Side-chain changes in a nanobody against a peptidase S26 domain-containing protein

The target was a peptidase S26 domain-containing protein from Alphaproteobacteria, modelled with this sequence: MSDPVVIPLSAVASQTVLVPLSSQSIQLDIAQLATGLFMNITLNGTLVMAGVLCQDRTWIVRKSYFGLPGDLVFVDTMGTDDPDYSGLGKRYLLYYQEGQNV

The binder was a nanobody, numbered sequentially along its chain, that started as: DVQLVESGGGLVQAGGSLRLSCAASGFTFKYLVMYWGRQAPGKGREWVSGINYNGGETYYADSVKGRFTISRDNAKNTLYLQMNNLKPEDTALYYCARQATITSYDYYWGQGTQVTVSS

The two are predicted to dock like this:
């Protein structure tokens, strides 16, 4: 059971983050829309998830069959609010948990 | 094994200062939000302060805001609480804490360090 890893984010409305997780090349596209914060996940150059609504303490991928042996989750460190761009990397943290694959 | 060991408590006169430390081991300290809580005799635990994984955001209960300062040294796996202008109502057993998992509201708590503020 590995420790979670924080993925540093900027407090901006749109960003692309490239990060190695579990020896995989992961691209996260994160964008603020009027209805919420949304994420696309590209794994080793292949888009595997698109338009995922980011919600507090709600696992994003939920399936290991796409080749990622873990999952992503946002956490509101001050409450239970869903993340928005102005608090990214501060109030709202993105974690990767290797071994999380429900 | 998660371990959280508090130190730095003691007896201090009202208006005085103390600095608490919490030594952390058994987990990757630098990625987790850390907290201080306290428990006065005969009362439930209350949250005192919290600090983001990199120290970039800090949170305080209204009763301690402006008097207490939370900080962390990720190179030493240590959490701190600087307590200034102490009042008798600050008398309590002080605990450091982390969430049991990153998505839960359950916590791992340390053993605590006693702070006693005399008038």
């Amino acid at each position: 059971m590995s420790d979670p890893v924080v993925i540093p984010l900027s407090a901006v409305a749109s960003q692309t983050v490239l990060v190695p997780l579990s020896s995989q090349s992961i691209q996260l596209d994160i964008a603020q829309l009027a209805t919420g914060l949304f994420m696309n996940i590209t794994l080793n150059g292949t888009l595997v998830m698109a338009g995922v609504l980011c919600q507090d303490r709600t696992w994003i991928v939920r399936k290991s069959y796409f080749g990622l042996p873990g999952d992503l989750v946002f956490v509101d460190t001050m409450g239970t609010d869903d993340p928005d761009y102005s608090g990214l990397g501060k109030r709202y943290l993105l974690y990767y948990q290797e071994g999380q694959n429900v | 094994d998660v371990q959280l060991v508090e130190s730095g408590g003691g007896l201090v006169q009202a208006g005085g200062s103390l600095r608490l430390s919490c030594a952390a081991s058994g987990f990757t300290f630098k990625y987790l939000v850390m907290y201080w809580g306290r428990q006065a005799p005969g009362k439930g635990r209350e949250w005192v302060s919290g600090i983001n994984y990199n120290g970039g955001e800090t949170y305080y209960a209204d009763s301690v805001k402006g008097r207490f300062t939370i900080s962390r040294d990720n190179a030493k796996n240590t959490l701190y609480l600087q307590m200034n202008n102490l009042k008798p109502e600050d008398t309590a057993l002080y605990y450091c804490a982390r969430q049991a998992t990153i998505t839960s509201y359950d916590y791992y708590w340390g053993q605590g360090t006693q702070v006693t503020v005399s008038s």

All structures and outcomes described here were computed from models of the interface, and none was measured.

The first trial put lysine in place of the nanobody's Phe27 and leucine in place of Val33, both in the CDR1 loop, and was predicted to diminish binding. Phe27 had only grazed the target's Asp3, while Val33 had rested against its Thr77. The variant could not be placed reliably, leaving the cause unclear. The starting design remained the template, the best design so far and the basis for the next trial.

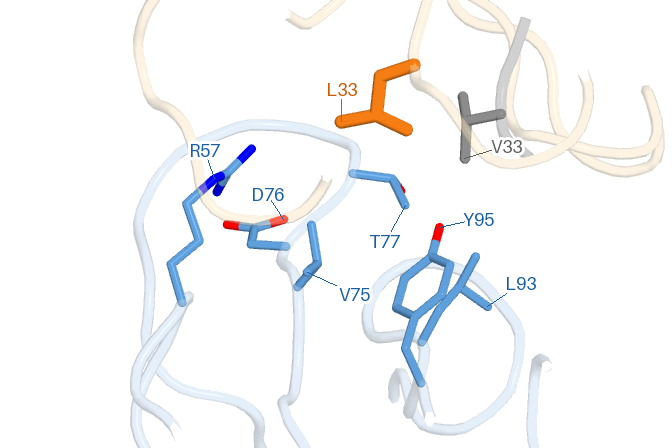
Leucine (new, orange) in place of Val33 (old, gray), with target residues in blue, including Val75, Thr77 and Leu93. The close-ups each come from a single predicted structure, whose polar contacts are dashed; the text counts only contacts that most of the models share.

With phenylalanine in place of Asn52 in CDR2 and glutamate in place of Tyr105 in CDR3, the second trial came out far behind in the prediction. Asn52 had hydrogen-bonded to the backbone of target Lys90 and touched Leu93, and Tyr105 had lain against target Arg57 and Thr80. No dependable complex emerged, but phenylalanine cannot make asparagine's side-chain hydrogen bond, which may have contributed.

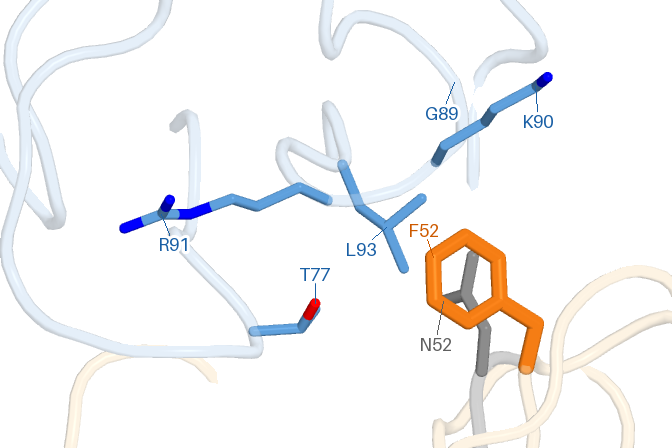
Phenylalanine in place of Asn52, with target Lys90 and Leu93.

The third trial combined glutamate in place of Asn52, histidine in place of Tyr53 and glycine in place of Tyr59, all in CDR2. Predicted binding fell sharply. Tyr53 had covered the target's Val6 and Leu93, and Tyr59 its Met78. The new arrangement was uncertain, though shrinking one ring and removing the other plausibly left these hydrophobic residues less well covered.

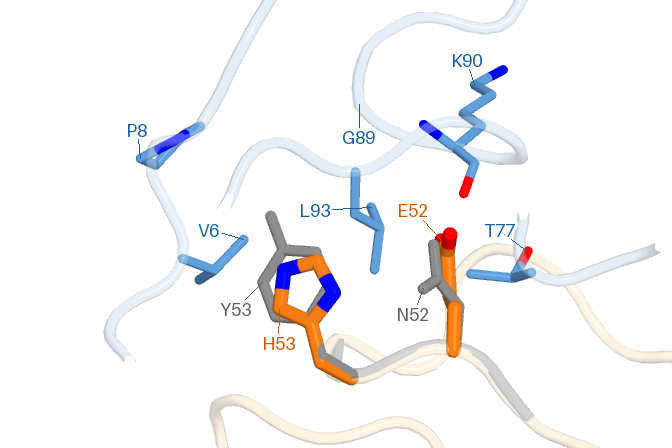
Glutamate in place of Asn52 and histidine in place of Tyr53, overlaid on the template's pose, with target Val6, Lys90 and Leu93.

Lysine in place of Phe27, tryptophan in place of Tyr53 and glutamate in place of Tyr105 made up the fourth trial, which came out behind in the prediction. Glutamate might seem a natural partner for the target's Arg57, but it lacks the ring that had leaned on that residue. Without a trustworthy model of the complex, no single change could be blamed.

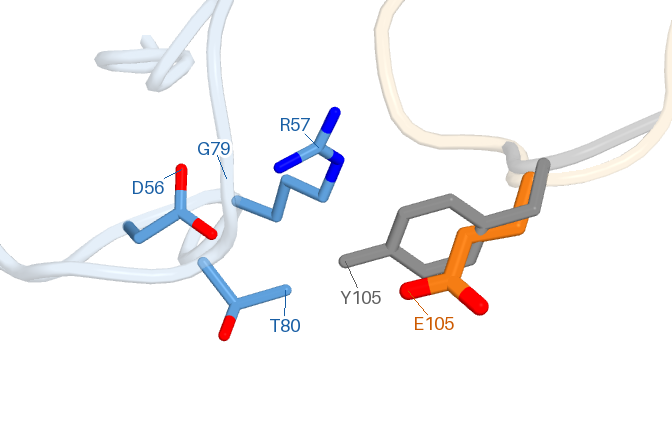
Glutamate in place of Tyr105, with target Asp56, Arg57 and Thr80.

The fifth trial introduced tryptophan in place of Leu32 in CDR1, plus valine in place of Ile102 and arginine in place of Tyr105 in CDR3. Together they were predicted to boost binding. Trp32 settled against target Pro4, which leucine had only brushed. Val102 kept isoleucine's contacts with target Pro4 and Tyr95 but lost Val73, and Arg105 brought a positive charge close to the target's like-charged Arg57. Fuller packing on Pro4 may have outweighed those apparent costs. All three changes entered the template.

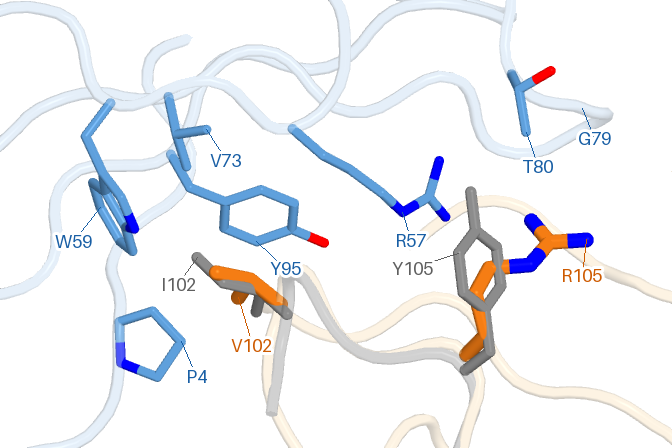
Valine in place of Ile102 and arginine in place of Tyr105, with target Pro4, Arg57 and Tyr95.

In the sixth trial, leucine in place of Phe27, alanine in place of Tyr59 and phenylalanine in place of CDR3's Ser104 were predicted to diminish binding greatly. The variant's position on the target was unresolved. Of the replaced residues, only Tyr59 had made substantial contact, with target Met78, so losing its ring was the likeliest cause.

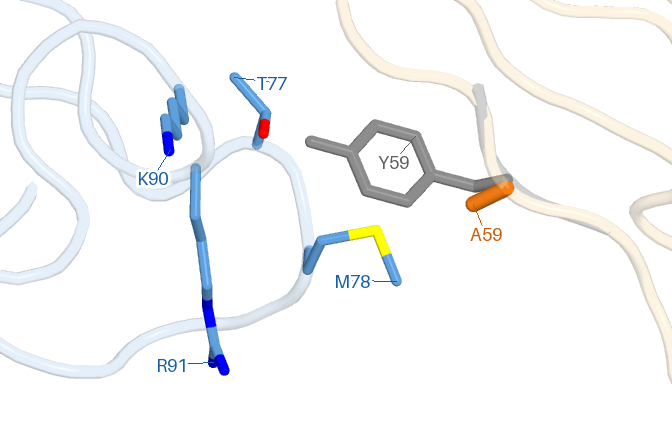
Alanine in place of Tyr59, overlaid on the template's pose, with target Thr77 and Met78.

Valine in place of Thr103 in CDR3, the seventh trial, left predicted binding about level. The similarly shaped valine still nestled against target Arg57, Trp59 and Val73, although a backbone hydrogen bond to Arg57 disappeared. Shape seemed to matter more here than threonine's hydroxyl. The template kept Thr103.

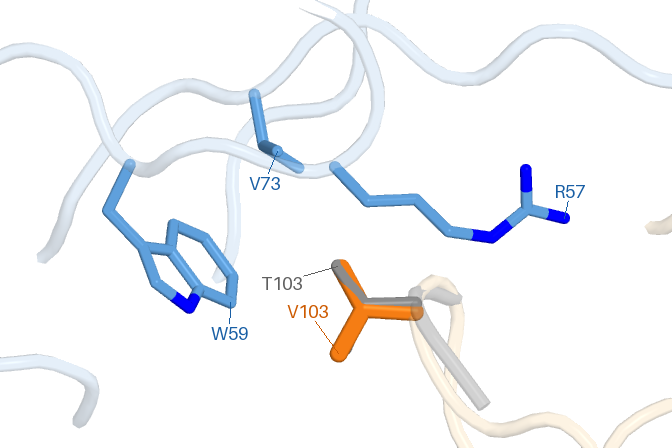
Valine in place of Thr103, with target Arg57, Trp59 and Val73.

The eighth trial put tryptophan in place of Tyr31 in CDR1 and came out ahead in the prediction. Like tyrosine, it lay against target Val5 and Val6 and made a backbone hydrogen bond to Tyr95. Elsewhere, the nanobody's Tyr35 gained a hydrogen bond to the backbone of target Thr77. That bond, or the broader ring over the valines, could explain the gain. Trp31 was carried forward.

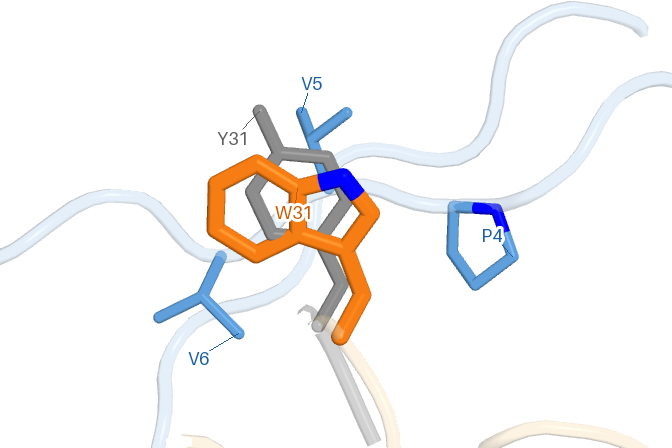
Tryptophan in place of Tyr31, with target Pro4, Val5 and Val6.

The ninth trial paired glutamate in place of Gln99 with tryptophan in place of Val102, both in CDR3, and was predicted to diminish binding severely. Glu99 formed a salt bridge with target Arg57, which glutamine had scarcely reached, and Trp102 added contacts with target Val73 and Val75. However, the nanobody's Thr103 lost its packing against Arg57 and Val73, and Tyr35 lost its hydrogen bond. The bulky tryptophan may have displaced its neighbours.

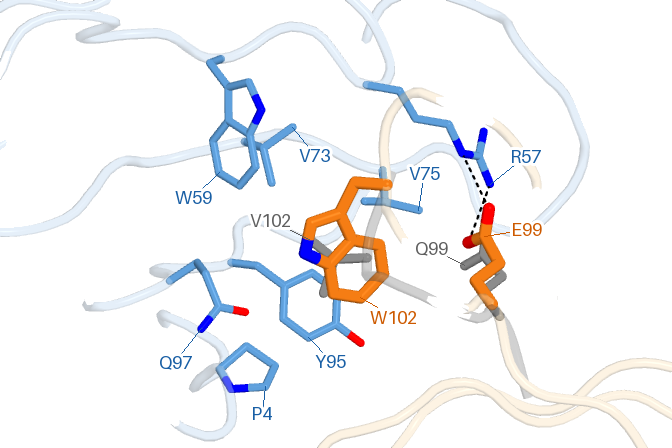
Glutamate in place of Gln99 and tryptophan in place of Val102, with target Arg57, Trp59, Val73 and Val75.

Glutamine in place of Tyr53, isoleucine in place of CDR2's Glu57 and glutamate in place of Ser104 put the tenth trial far behind in the prediction. The modelling gave no reliable arrangement. Possible costs included losing the ring over target Val6 and Leu93, and removing the negative charge that had rested beside target Lys90.

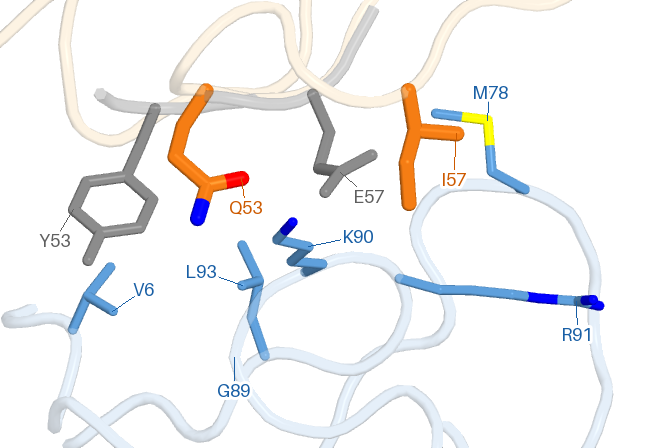
Glutamine in place of Tyr53 and isoleucine in place of Glu57, with target Val6, Lys90 and Leu93.

The eleventh trial used glutamate in place of Tyr59 and lysine in place of Ser104, and predicted binding dropped steeply. Glu59 still touched target Met78, but a charged group is probably a poorer partner for methionine than an aromatic ring. Lys104 found no steady partner, and the nanobody's Val102 lost a contact it had by then made with target Trp59.

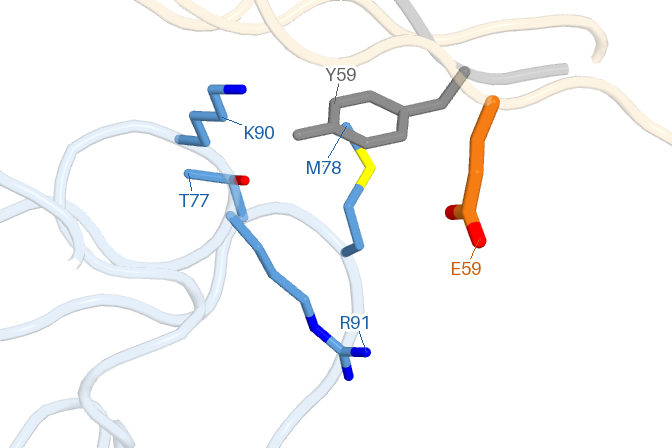
Glutamate in place of Tyr59, with target Met78, Lys90 and Arg91.

For the twelfth trial, glutamate in place of CDR1's Tyr35 accompanied glutamine in place of Thr103. The pair came out behind in the prediction. Glu35 lost the hydrogen bond to target Thr77, perhaps for lack of reach. Gln103 made a backbone hydrogen bond to target Arg57 and stayed against Arg57 and Trp59, but left Val73. Either loss could have mattered.

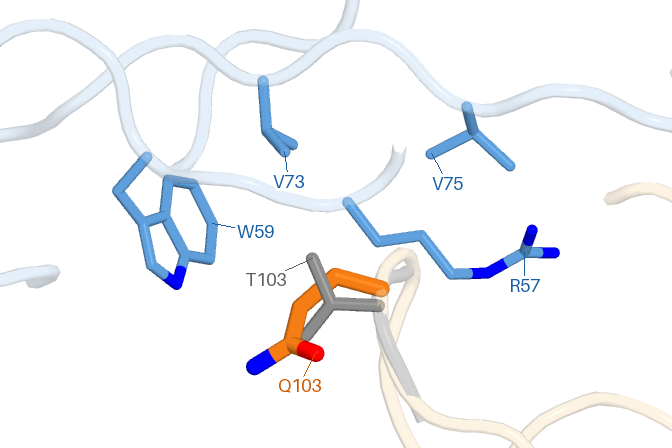
Glutamine in place of Thr103, with target Arg57, Trp59 and Val73.

Arginine in place of Tyr53 and histidine in place of Tyr59, the thirteenth trial, were predicted to diminish binding greatly. The complex was too uncertain to read, but both changes put more polar side chains where tyrosines had met the target's Val6, Leu93 and Met78, probably a poor match.

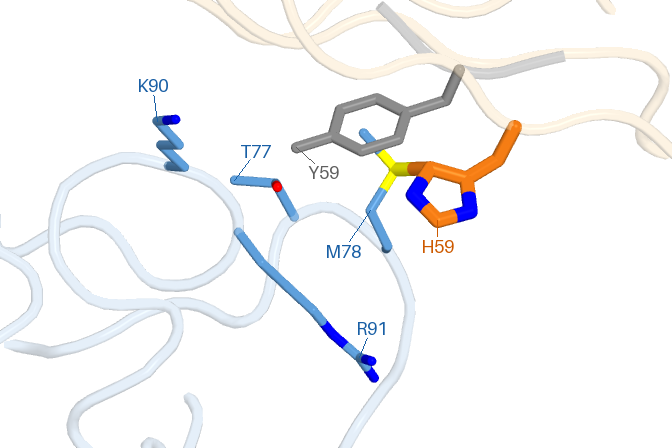
Histidine in place of Tyr59, with target Thr77 and Met78.

The fourteenth trial put tyrosine back in place of Arg105 and came out about even in the prediction. The ring again lay against target Arg57 and Thr80, whereas arginine in this template only skimmed Thr80. The tie suggested that the fifth trial's gain had come from position 32, position 102 or both. Arg105 stayed.

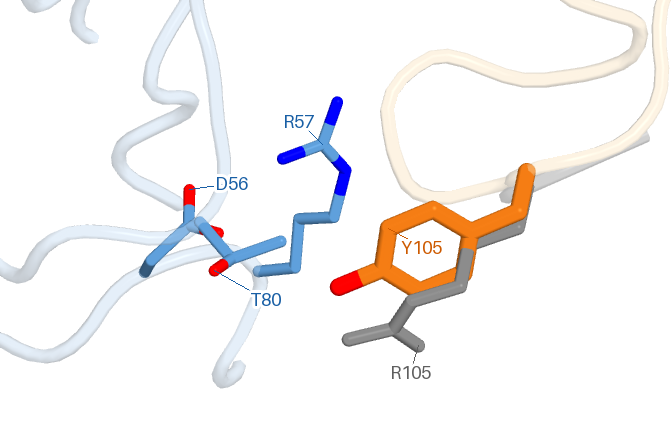
Tyrosine in place of Arg105, with target Asp56, Arg57 and Thr80.

With histidine in place of Phe27, leucine in place of Asn52 and methionine in place of Tyr59, the fifteenth trial fell far behind in the prediction. His27 remained marginal beside target Asp3, and Met59 still met target Met78. Leu52 touched target Lys90 but lost asparagine's hydrogen bond to its backbone and the contact with Leu93. That bond and the missing tyrosine ring were both plausible causes.

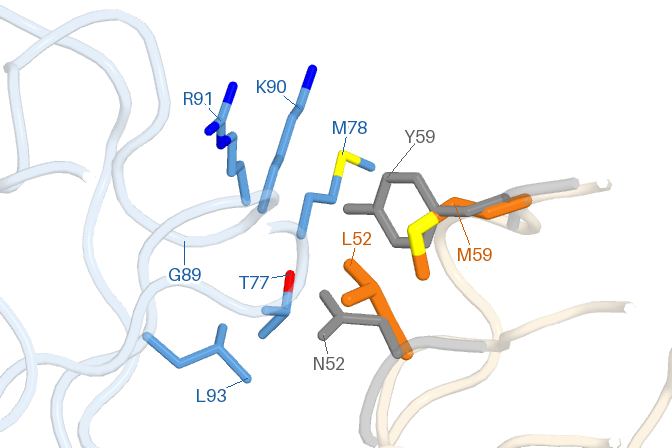
Leucine in place of Asn52 and methionine in place of Tyr59, with target Met78, Lys90 and Leu93.

The sixteenth trial, glutamine in place of Trp31 and proline in place of Val33, was predicted to boost binding. Gln31 traded packing against target Val5 and Val6 for a hydrogen bond to Val6's backbone, and kept the backbone bond to Tyr95. Pro33 rested on target Thr77 as valine had, while the nanobody's Asn52 slipped off target Leu93. The new bond may have helped, or proline may have stiffened CDR1. Both changes were kept.

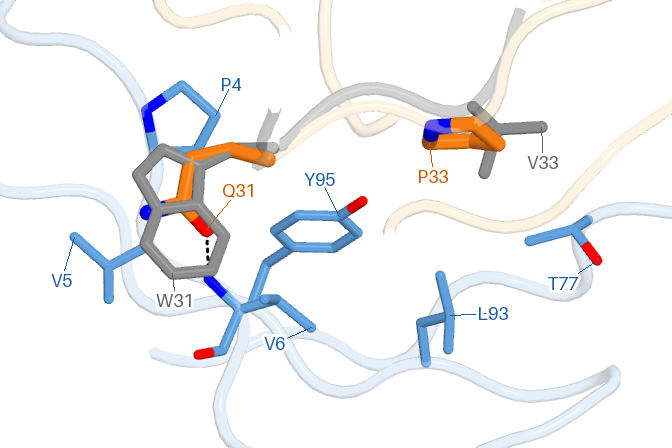
Glutamine in place of Trp31 and proline in place of Val33, with target Val6, Thr77 and Tyr95.

That design was the best overall and came out far ahead of the start in the prediction. It carried Gln31, Trp32, Pro33, Val102 and Arg105: DVQLVESGGGLVQAGGSLRLSCAASGFTFKQWPMYWGRQAPGKGREWVSGINYNGGETYYADSVKGRFTISRDNAKNTLYLQMNNLKPEDTALYYCARQATVTSRDYYWGQGTQVTVSS

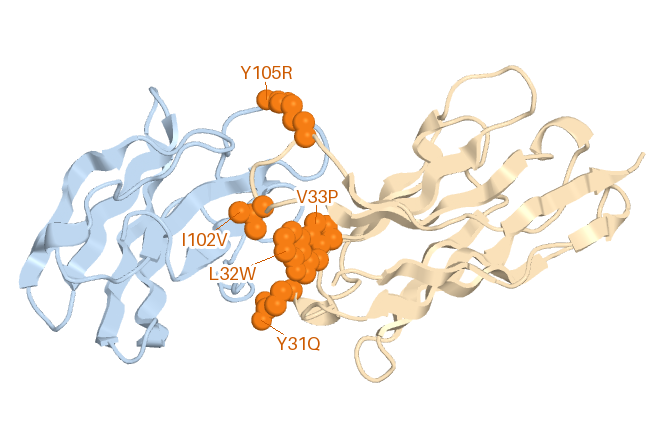
The whole final complex, with the target pale blue, the nanobody pale orange and side chains that differ from the start as orange spheres.

Against this target, the predictions favored a CDR1 that mixed hydrogen bonds with close packing. The nanobody's Thr28 bonded to target Asp3, Gln31 to Val6 and Tyr95, and Tyr35 to Thr77, while a large aromatic at 32 covered Pro4 and a compact residue at 33 met Thr77. At 31, tryptophan beat tyrosine on its own, whereas glutamine was tried only alongside Pro33.

In CDR2, they favored tyrosines at 53 and 59 for the target's hydrophobic Val6, Leu93 and Met78, with the nanobody's framework Trp47 also against Met78. They likewise favored keeping Glu57 beside target Lys90, and Asn52, although it was not among the final design's main contacts. Every variant that altered this loop fell behind, though always with several changes at once.

In CDR3, the predictions favored small branched side chains: valine at 102 against target Pro4, Trp59 and Tyr95, and threonine or valine at 103 against target Arg57, Trp59 and Val73. Position 105 accepted arginine or tyrosine. The combinations to avoid, by these predictions, were those that replaced the CDR2 tyrosines or Asn52, put a bulky ring at 102, or introduced glutamate at 35, 99, 104 or 105, even when a salt bridge formed.